# Fitting a Nanobody to a Herbidospora ATPase

The site on this ATPase from Herbidospora poses a mixed chemical problem. Aromatic rings and small glycines lie among acidic and basic side chains, so a binder has to cover nonpolar surface without stranding polar groups away from water or a partner. All binding verdicts here come from evaluating the interfaces of computed structures, and nothing is measured.

The target sequence, possibly one domain of the protein: MAFPDRIERTVHIGRPQEQVWAAITTAEGLGTWFGEAAEGEVKVGGTVELSWQSGDTARLRVERLDPQSVFAYSWHIYGLPESDPRRTYVEFTLTPDAEGTSLTVVETGFAQLDHDEHAKAFDGNTRGWKHELDELVAYVHG

The starting nanobody: DVQLQESGGGLVQAGGSLRLSCAASGSFDDFRAVGWWRQAPGKEREFVARIRAFEPPKLADSVKGRFTISIDSAENTLALQMNRLKPEDTAVYYCFAFGFRSYWGQGTQVTVSS

The two are predicted to dock like this:
Amino acid sequence: MAFPDRIERTVHIGRPQEQVWAAITTAEGLGTWFGEAAEGEVKVGGTVELSWQSGDTARLRVERLDPQSVFAYSWHIYGLPESDPRRTYVEFTLTPDAEGTSLTVVETGFAQLDHDEHAKAFDGNTRGWKHELDELVAYVHG
Amino acid sequence: DVQLQESGGGLVQAGGSLRLSCAASGSFDDFRAVGWWRQAPGKEREFVARIRAFEPPKLADSVKGRFTISIDSAENTLALQMNRLKPEDTAVYYCFAFGFRSYWGQGTQVTVSS
Repeated sequence: MAFPDRIERTVHIGRPQEQVWAAITTAEGLGTWFGEAAEGEVKVGGTVELSWQSGDTARLRVERLDPQSVFAYSWHIYGLPESDPRRTYVEFTLTPDAEGTSLTVVETGFAQLDHDEHAKAFDGNTRGWKHELDELVAYVHG
Repeated sequence: DVQLQESGGGLVQAGGSLRLSCAASGSFDDFRAVGWWRQAPGKEREFVARIRAFEPPKLADSVKGRFTISIDSAENTLALQMNRLKPEDTAVYYCFAFGFRSYWGQGTQVTVSS
């Protein structure tokens, strides 16, 4: 039986779609709610590098950028060696409504992993998305 | 919501040894990286050592051969064994853990007298 491939989480943000979009598609936003700093360009084929005071980094390769609707990237899998070439795919989808914006994050690709790798990466990123989406909501409401 | 607490610091003569420990409210095995940084008065925070899953531990060049980092999974503690200590090792030592976020302890003072 294959291990779960997919993490999915939705939050509602009481702000217009344009504000939520700016938060997830600018280096300023990504370097505040997601990383502690960010450098690079948010454009298809571009790379954004997030960094933390611990010396850890994450490189996001932008895969899709449908204005105010979909932002997607691929990145290194949580907890694996830096030399490991495998990636997961992350997609944010925004859906506006009368009270604000619904944002869904989906991360896929975890079925590539063996048992120990999967337990580390899938559980880690599941916890991570919960916390990071709370930080995003706080950032947008700012 | 993750809390880290260092212990084992103190005063030691040059050439001596100390063992620092870090306890966490969650399992160290749940983090992407865990380790130690240090900061001497008036200096920038300096990397000391870290452990990531599936990789050998990494140590700063200044402490290679003298320091060893390990996790005791049974006791859920992160340890830094420091041997052949030098006055320049004097600093506040901080335990860290990293997942999607950086978590830091309050620090423990290590003072190495000449």

Numbering runs sequentially along each chain, without an antibody scheme. Each mutant is made from the current lead, the best design so far, and compared with it. Changes are always in the nanobody, whose binding loops are CDR1, CDR2 and CDR3.

## The three loops and the target's aromatic patch

Q: What happens on changing phenylalanine 98 to tryptophan and phenylalanine 100 to tyrosine? In CDR3, Phe98 rests against the target's Trp52 and Asp56. Phe100 lies among target residues Phe34, Trp75, Asn125, Gly128 and Glu132, and its backbone hydrogen-bonds to Trp52.

A: The mutant is a far poorer predicted binder. It cannot be placed reliably on the target, so its contacts are unknown. One or both larger rings may exceed the available room.

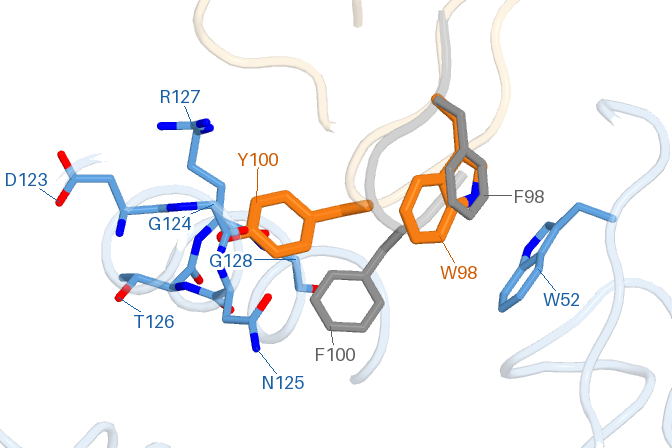
Phenylalanine 98 to tryptophan and phenylalanine 100 to tyrosine, overlaid on the earlier pose, with old side chains gray, new ones orange, and target residues including Trp52, Asn125 and Gly128 blue. In every panel, a dashed line is a polar contact in that particular model; some don't hold up in repeat predictions, and the text doesn't count them.

Q: CDR1's Ala33 only grazes the target's Asp56. What comes of changing alanine 33 to serine?

A: The predicted effect is strongly positive, and this mutant becomes the current lead. Ser33 also just grazes Asp56, while framework Arg45 gains a hydrogen bond to the backbone of target Gln53. A small hydroxyl plausibly suits an acidic neighbor, though the contacts do not explain so large a gain.

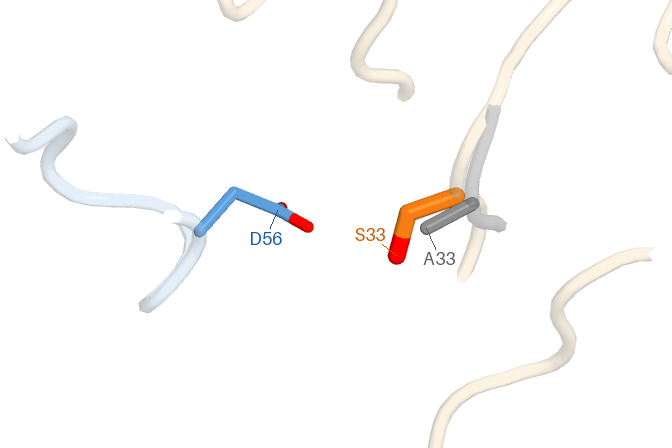
Alanine 33 to serine, beside target Asp56.

Q: How does glutamate 55 to glutamine fare, where CDR2 leans on the target's Pro81?

A: It is predicted to diminish binding and is set aside. Glutamine removes the charge but keeps the Pro81 contact, so the contacts offer no explanation.

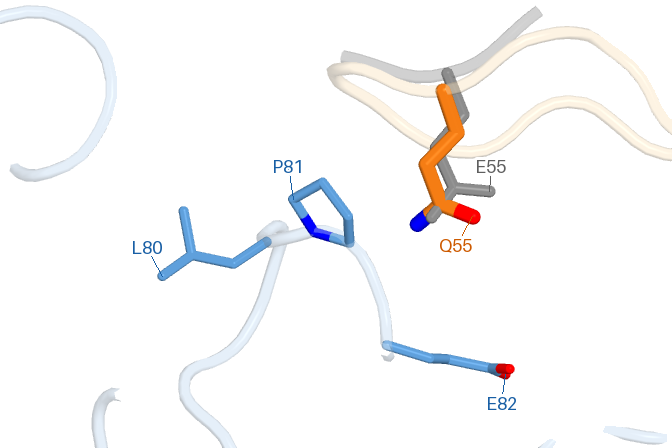
Glutamate 55 to glutamine, with target Leu80, Pro81 and Glu82.

Q: What about arginine 32 to phenylalanine, arginine 52 to isoleucine and glycine 99 to leucine, one change in each loop? Arg32 touches target Tyr78, Arg52 forms a salt bridge with target Asp56, and Gly99 has no consistent partner.

A: This is a better predicted binder, and all three changes enter the current lead. Phe32 spreads over the target's Tyr78, Gly79, Lys120 and Gly124. Leu99 meets target Gly124, Arg127 and His131, with a backbone hydrogen bond to the histidine. Ile52 makes no lasting contact, but the binder's Arg50 takes over the salt bridge, and its Phe100 trades target Gly128 for Trp52. Added nonpolar burial probably helps, although no single change can be credited.

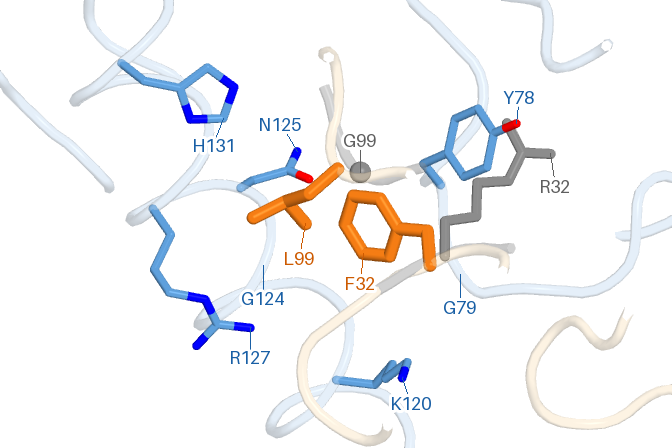
Arginine 32 to phenylalanine and glycine 99 to leucine, with target Tyr78, Lys120, Gly124, Arg127 and His131.

## The target's strands and neighboring loops

Q: Ser102 in CDR3 hydrogen-bonds to the target's Glu36. What does serine 102 to lysine do?

A: It is predicted to destabilize the complex severely, and no dependable binding arrangement emerges. Although lysine complements glutamate in charge, this spot may need a short side chain.

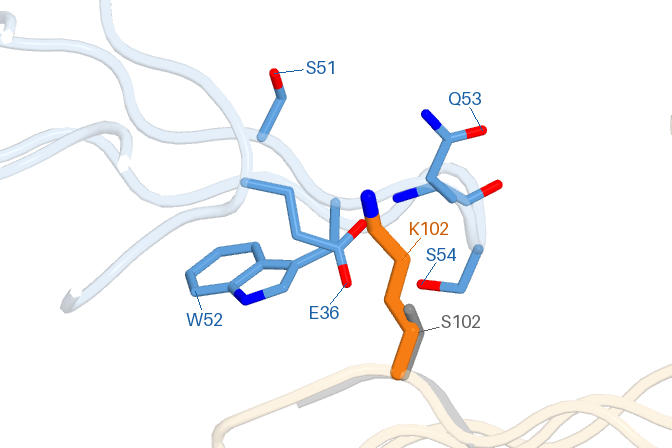
Serine 102 to lysine, overlaid on the earlier pose near target Glu36, Trp52 and Gln53.

Q: What follows from phenylalanine 96 to methionine with phenylalanine 98 to histidine? Phe96 sits against target Ser54, and Phe98 now touches target Trp52, Asp56 and Tyr78.

A: The predicted effect is strongly negative. Met96 keeps Ser54, but His98 loses Tyr78. Despite new hydrogen bonds elsewhere, framework Trp37 loses its bond to the Ser54 backbone. A smaller, more polar ring may cover the target's aromatics less well, though the methionine could share the blame.

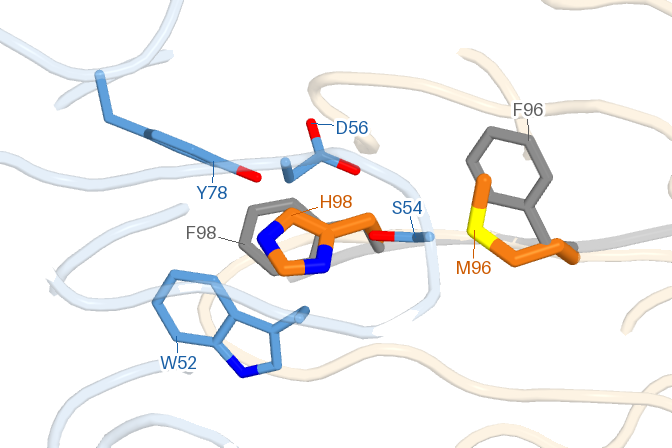
Phenylalanine 96 to methionine and phenylalanine 98 to histidine, with target Trp52, Ser54, Asp56 and Tyr78.

Q: How does isoleucine 52 to tyrosine combine with glutamate 55 to glutamine? Ile52 has no regular partner, while Glu55 touches target Pro81 and hydrogen-bonds to the backbone of target Glu82.

A: Predicted binding is essentially unchanged, and the current lead stays. Tyr52 merely brushes target Asp56. Gln55 hydrogen-bonds to the target backbone at Gly79 and Leu80 and lies against Leu80 and Pro81, perhaps exchanging contacts of similar worth.

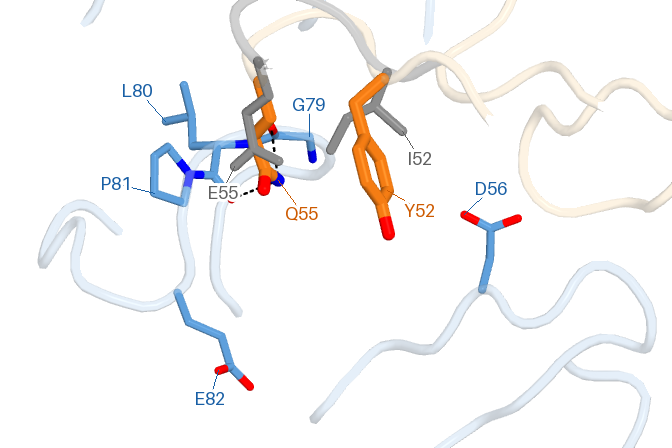
Isoleucine 52 to tyrosine and glutamate 55 to glutamine, with target Asp56 and Gly79 through Glu82.

Q: What does phenylalanine 98 to threonine do on its own, replacing the ring that meets target Trp52, Asp56 and Tyr78?

A: It yields a poorer predicted binder. Thr98 still touches Trp52 and Asp56 and adds hydrogen bonds to target Ser54 and Asp56, but it no longer reaches Tyr78. Those bonds must compete with water and probably do not repay the loss of the ring.

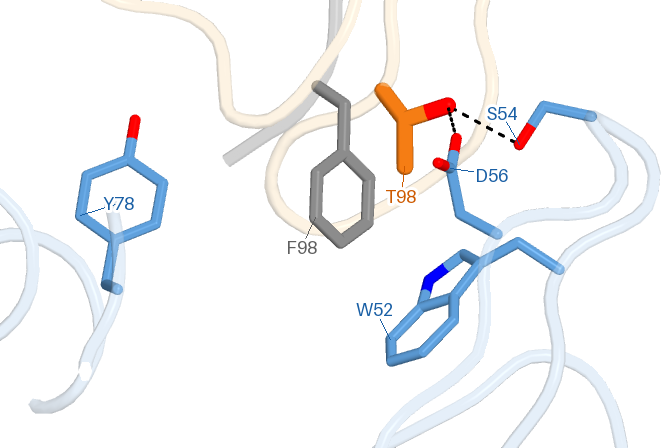
Phenylalanine 98 to threonine, among target Trp52, Ser54, Asp56 and Tyr78.

## Along the target's helices

Q: What results from phenylalanine 54 to methionine, arginine 101 to tyrosine and tyrosine 103 to tryptophan? CDR2's Phe54 lies along target Asp116, Glu117 and Lys120. In CDR3, Arg101 touches target His131 and forms a salt bridge with Glu135, while Tyr103 makes no persistent contact.

A: Together they are predicted to diminish binding. Met54 only skims target Gly79, Tyr101 keeps His131 without the salt bridge, and Trp103 scarcely reaches His131. Losing the ring's helix contacts, the charge pair or both could account for this.

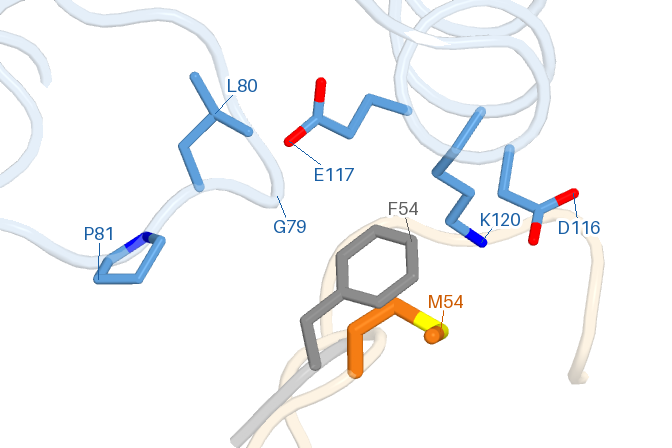
Phenylalanine 54 to methionine, with target Gly79, Asp116, Glu117 and Lys120.

Q: And phenylalanine 54 to leucine, glutamate 55 to histidine and phenylalanine 96 to leucine? On the target, Phe54 meets Asp116, Glu117 and Lys120, Glu55 meets Pro81 and the Glu82 backbone, and Phe96 meets Ser54.

A: A much poorer predicted binder results. Leu54 loses Lys120, and His55 hydrogen-bonds to the target backbone at Gly79 and Leu80. Leu96 retains Ser54, but framework Trp37 loses its hydrogen bond there and framework Trp104 its contact. The Trp37 bond also disappears in the Met96 mutant, suggesting that Phe96 helps position its neighbors.

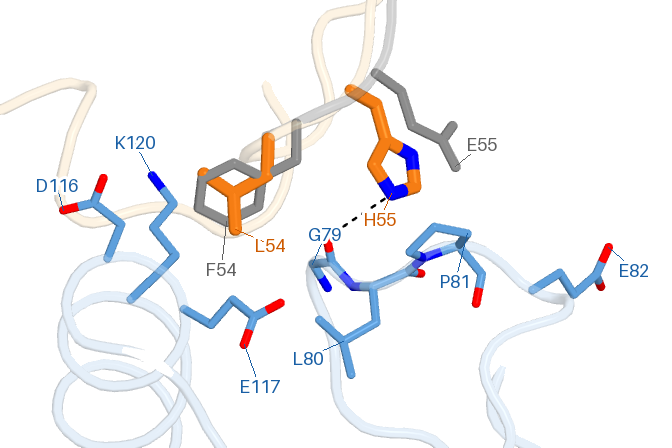
Phenylalanine 54 to leucine and glutamate 55 to histidine, with target Gly79, Leu80, Glu117 and Lys120.

Q: What is the effect of phenylalanine 32 to leucine plus glutamate 55 to glutamine? Phe32 covers target Tyr78, Gly79, Lys120 and Gly124, and Glu55 engages target Pro81 and Glu82.

A: The predicted effect is about neutral, so neither change is kept. Leu32 holds on to Tyr78 and Lys120, and Gln55 bonds to the target backbone at Gly79 and Leu80. A nonpolar side chain without a ring may suffice at position 32, at least in this pairing.

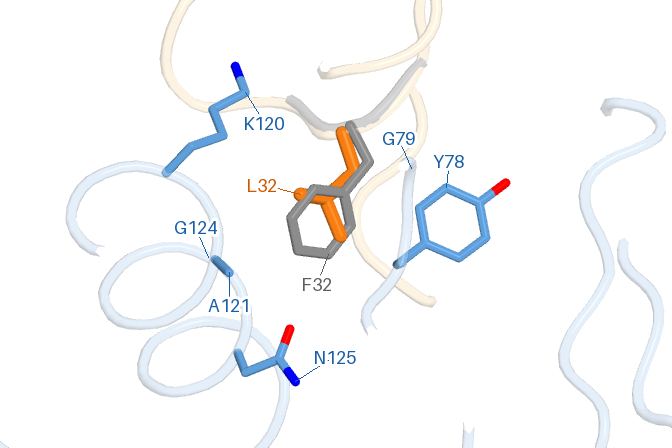
Phenylalanine 32 to leucine, with target Tyr78, Gly79, Lys120 and Gly124.

Q: How do phenylalanine 31 to leucine, phenylalanine 100 to methionine and serine 102 to methionine fare together? Phe31's backbone bonds to target Lys120, Phe100 nestles among target Trp52, Trp75, Tyr78, Asn125 and Glu132, and Ser102 bonds to target Glu36.

A: They are predicted to destabilize the complex greatly. Leu31 just brushes Tyr78, and CDR1 loses backbone bonds to target Lys120 and Arg127. Met100 stays near Trp75 and Glu132 but gives up Tyr78 and Trp52, including the backbone bond. Met102 trades Glu36 for contact with target Trp52, Gln53 and Ser54. The lost hydrogen bonds may matter, but the changes cannot be judged separately.

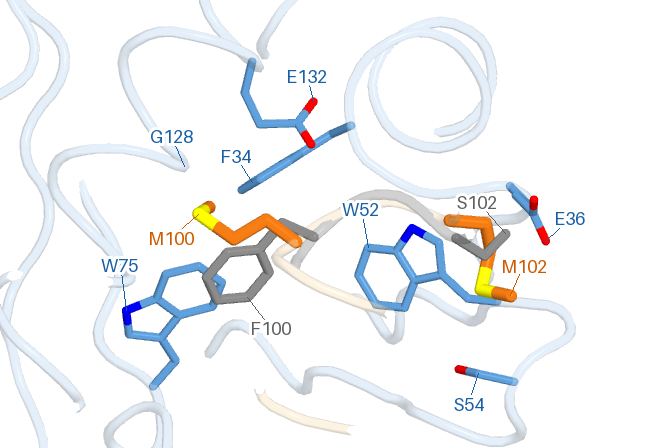
Phenylalanine 100 to methionine and serine 102 to methionine, with target Glu36, Trp52, Trp75 and Glu132.

## CDR1 and CDR2 around the target's Lys120, Tyr78 and Asp56

Q: Asp29 and Phe31 of CDR1 both hydrogen-bond to target Lys120 through their backbones. What happens with aspartate 29 to tyrosine and phenylalanine 31 to isoleucine?

A: The pair is predicted to diminish binding sharply. Both backbone bonds survive, so the contacts leave this unexplained. The original side chains may help shape the loop.

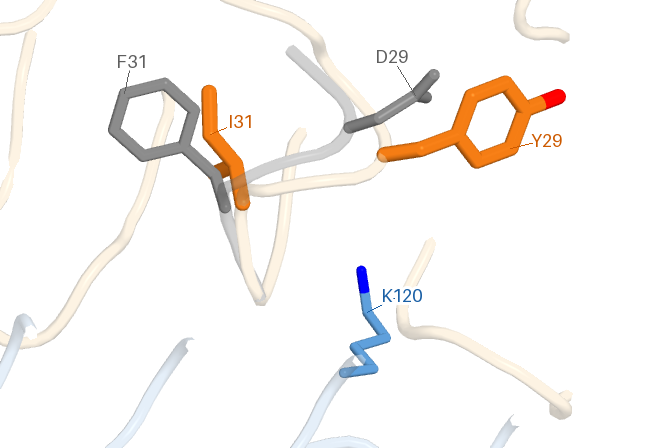
Aspartate 29 to tyrosine and phenylalanine 31 to isoleucine, near target Lys120.

Q: What about phenylalanine 31 to glycine alone, given that Phe31 meets target Lys120 only through its backbone?

A: This mutant is a far poorer predicted binder. Gly31 makes only faint contact with target Tyr78 and Lys120. In the same loop, Asp29 and Asp30 lose their backbone bonds to the target, and Phe32 loses Tyr78. Phe31 probably braces CDR1, which flexible glycine would do poorly.

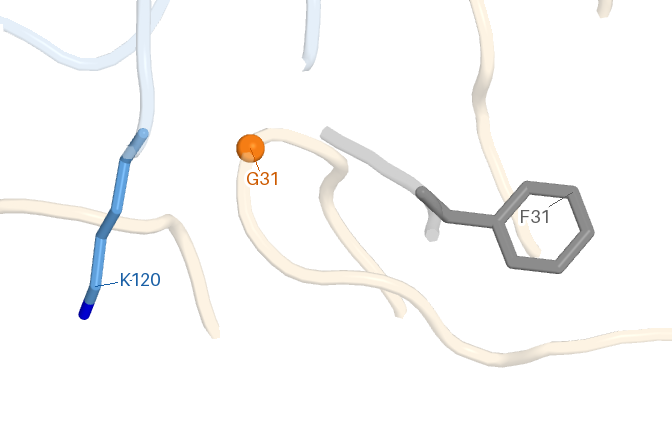
Phenylalanine 31 to glycine near target Lys120, with the earlier binder overlaid on the new pose.

Q: What comes of aspartate 30 to glutamine, phenylalanine 31 to glutamine and phenylalanine 32 to methionine? The backbones of Asp30 and Phe31 bond to target Arg127 and Lys120 respectively, and Phe32 spans target Tyr78, Gly79, Lys120 and Gly124.

A: The predicted effect is heavily negative. Gln30 still touches Arg127 and Gln31 grazes Lys120, but both backbone bonds vanish, and Met32 keeps only Tyr78. This fits a structural role for Phe31 without isolating it.

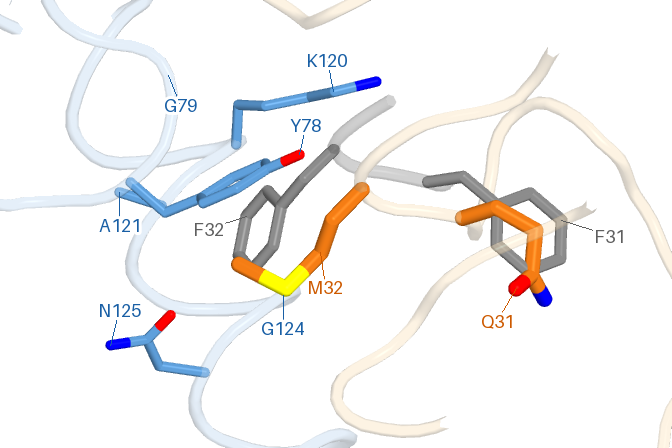
Phenylalanine 31 to glutamine and phenylalanine 32 to methionine, with target Tyr78, Lys120 and Gly124.

Q: How does alanine 53 to valine fare alongside glutamate 55 to glutamine? In CDR2, Ala53 touches target Lys120, while Glu55 meets target Pro81 and the Glu82 backbone.

A: The pair is predicted to boost binding, and both changes join the current lead. Val53 reaches target Tyr78 as well as Lys120, Gln55 bonds to the backbone of target Gly79, and Phe54 lets go of target Asp116. Valine's extra nonpolar contact is a plausible cause, since earlier Gln55 mutants bring no gain, but valine is never tested alone.

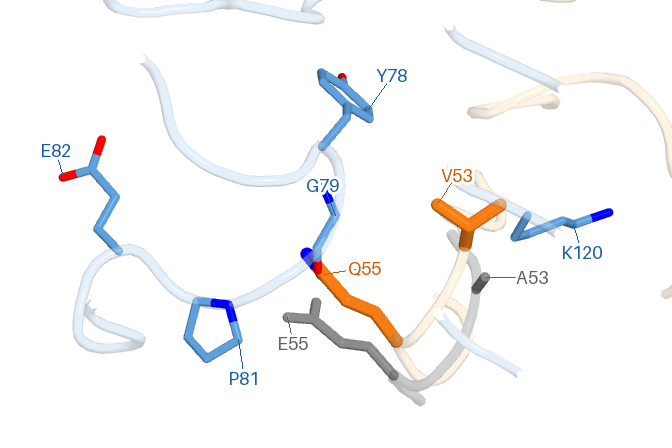
Alanine 53 to valine and glutamate 55 to glutamine, with target Tyr78, Gly79, Pro81 and Lys120.

Q: In the current lead, Ser33 hydrogen-bonds to target Asp56. What does serine 33 to tyrosine do?

A: It is predicted to destabilize the complex severely. Tyr33 presses against Asp56 without the hydrogen bond, and framework Trp37 and Arg45 lose their bonds to the target backbone at Ser54 and Gln53. The bulky ring may wedge these surfaces apart.

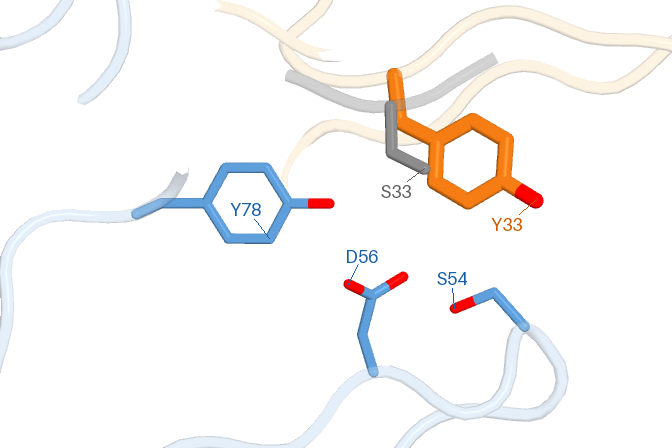
Serine 33 to tyrosine, with target Ser54, Asp56 and Tyr78.

## The whole interface

The best design carries arginine 32 to phenylalanine, alanine 33 to serine, arginine 52 to isoleucine, alanine 53 to valine, glutamate 55 to glutamine and glycine 99 to leucine. It is a far better predicted binder than the start, and its interface is modelled with confidence.

Its sequence: DVQLQESGGGLVQAGGSLRLSCAASGSFDDFFSVGWWRQAPGKEREFVARIIVFQPPKLADSVKGRFTISIDSAENTLALQMNRLKPEDTAVYYCFAFLFRSYWGQGTQVTVSS

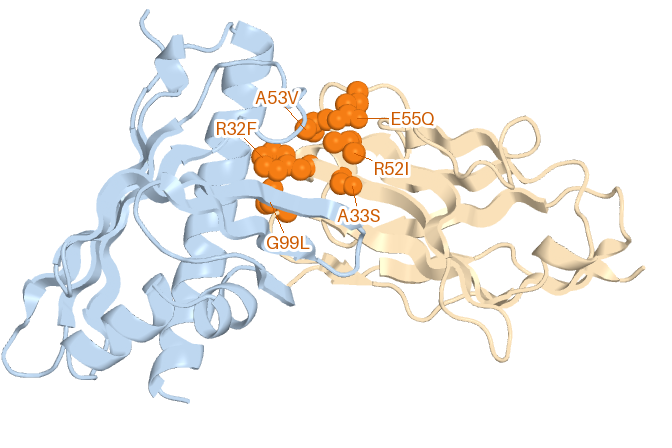
The final complex, with the target pale blue, the binder pale orange and side chains that differ from the start as orange spheres.

The predictions favor nonpolar cover for the target's aromatic patch and adjoining helix. The binder's Phe98 and Phe100 together engage target Trp52, Trp75 and Tyr78, supported by phenylalanine or perhaps leucine at binder position 32, and by Val53, Phe54 and Leu99. Phe96 and the framework tryptophans surround target Ser54, while the binder's Phe31 appears to support CDR1.

Around this core, the models favor matched polar partners: small Ser33 and charged Arg50 for target Asp56, Ser102 for target Glu36, Arg101 for target Glu135, and the CDR1 backbone for target Lys120 and Arg127. They disfavor bulky or long replacements for either serine, and every mutant that replaces the binder's Phe31, Phe54, Phe96, Phe98 or Phe100 is a poorer predicted binder, though only positions 31 and 98 are tested singly. At position 98, the predictions favor keeping a well-seated ring over trading it for extra hydrogen bonds.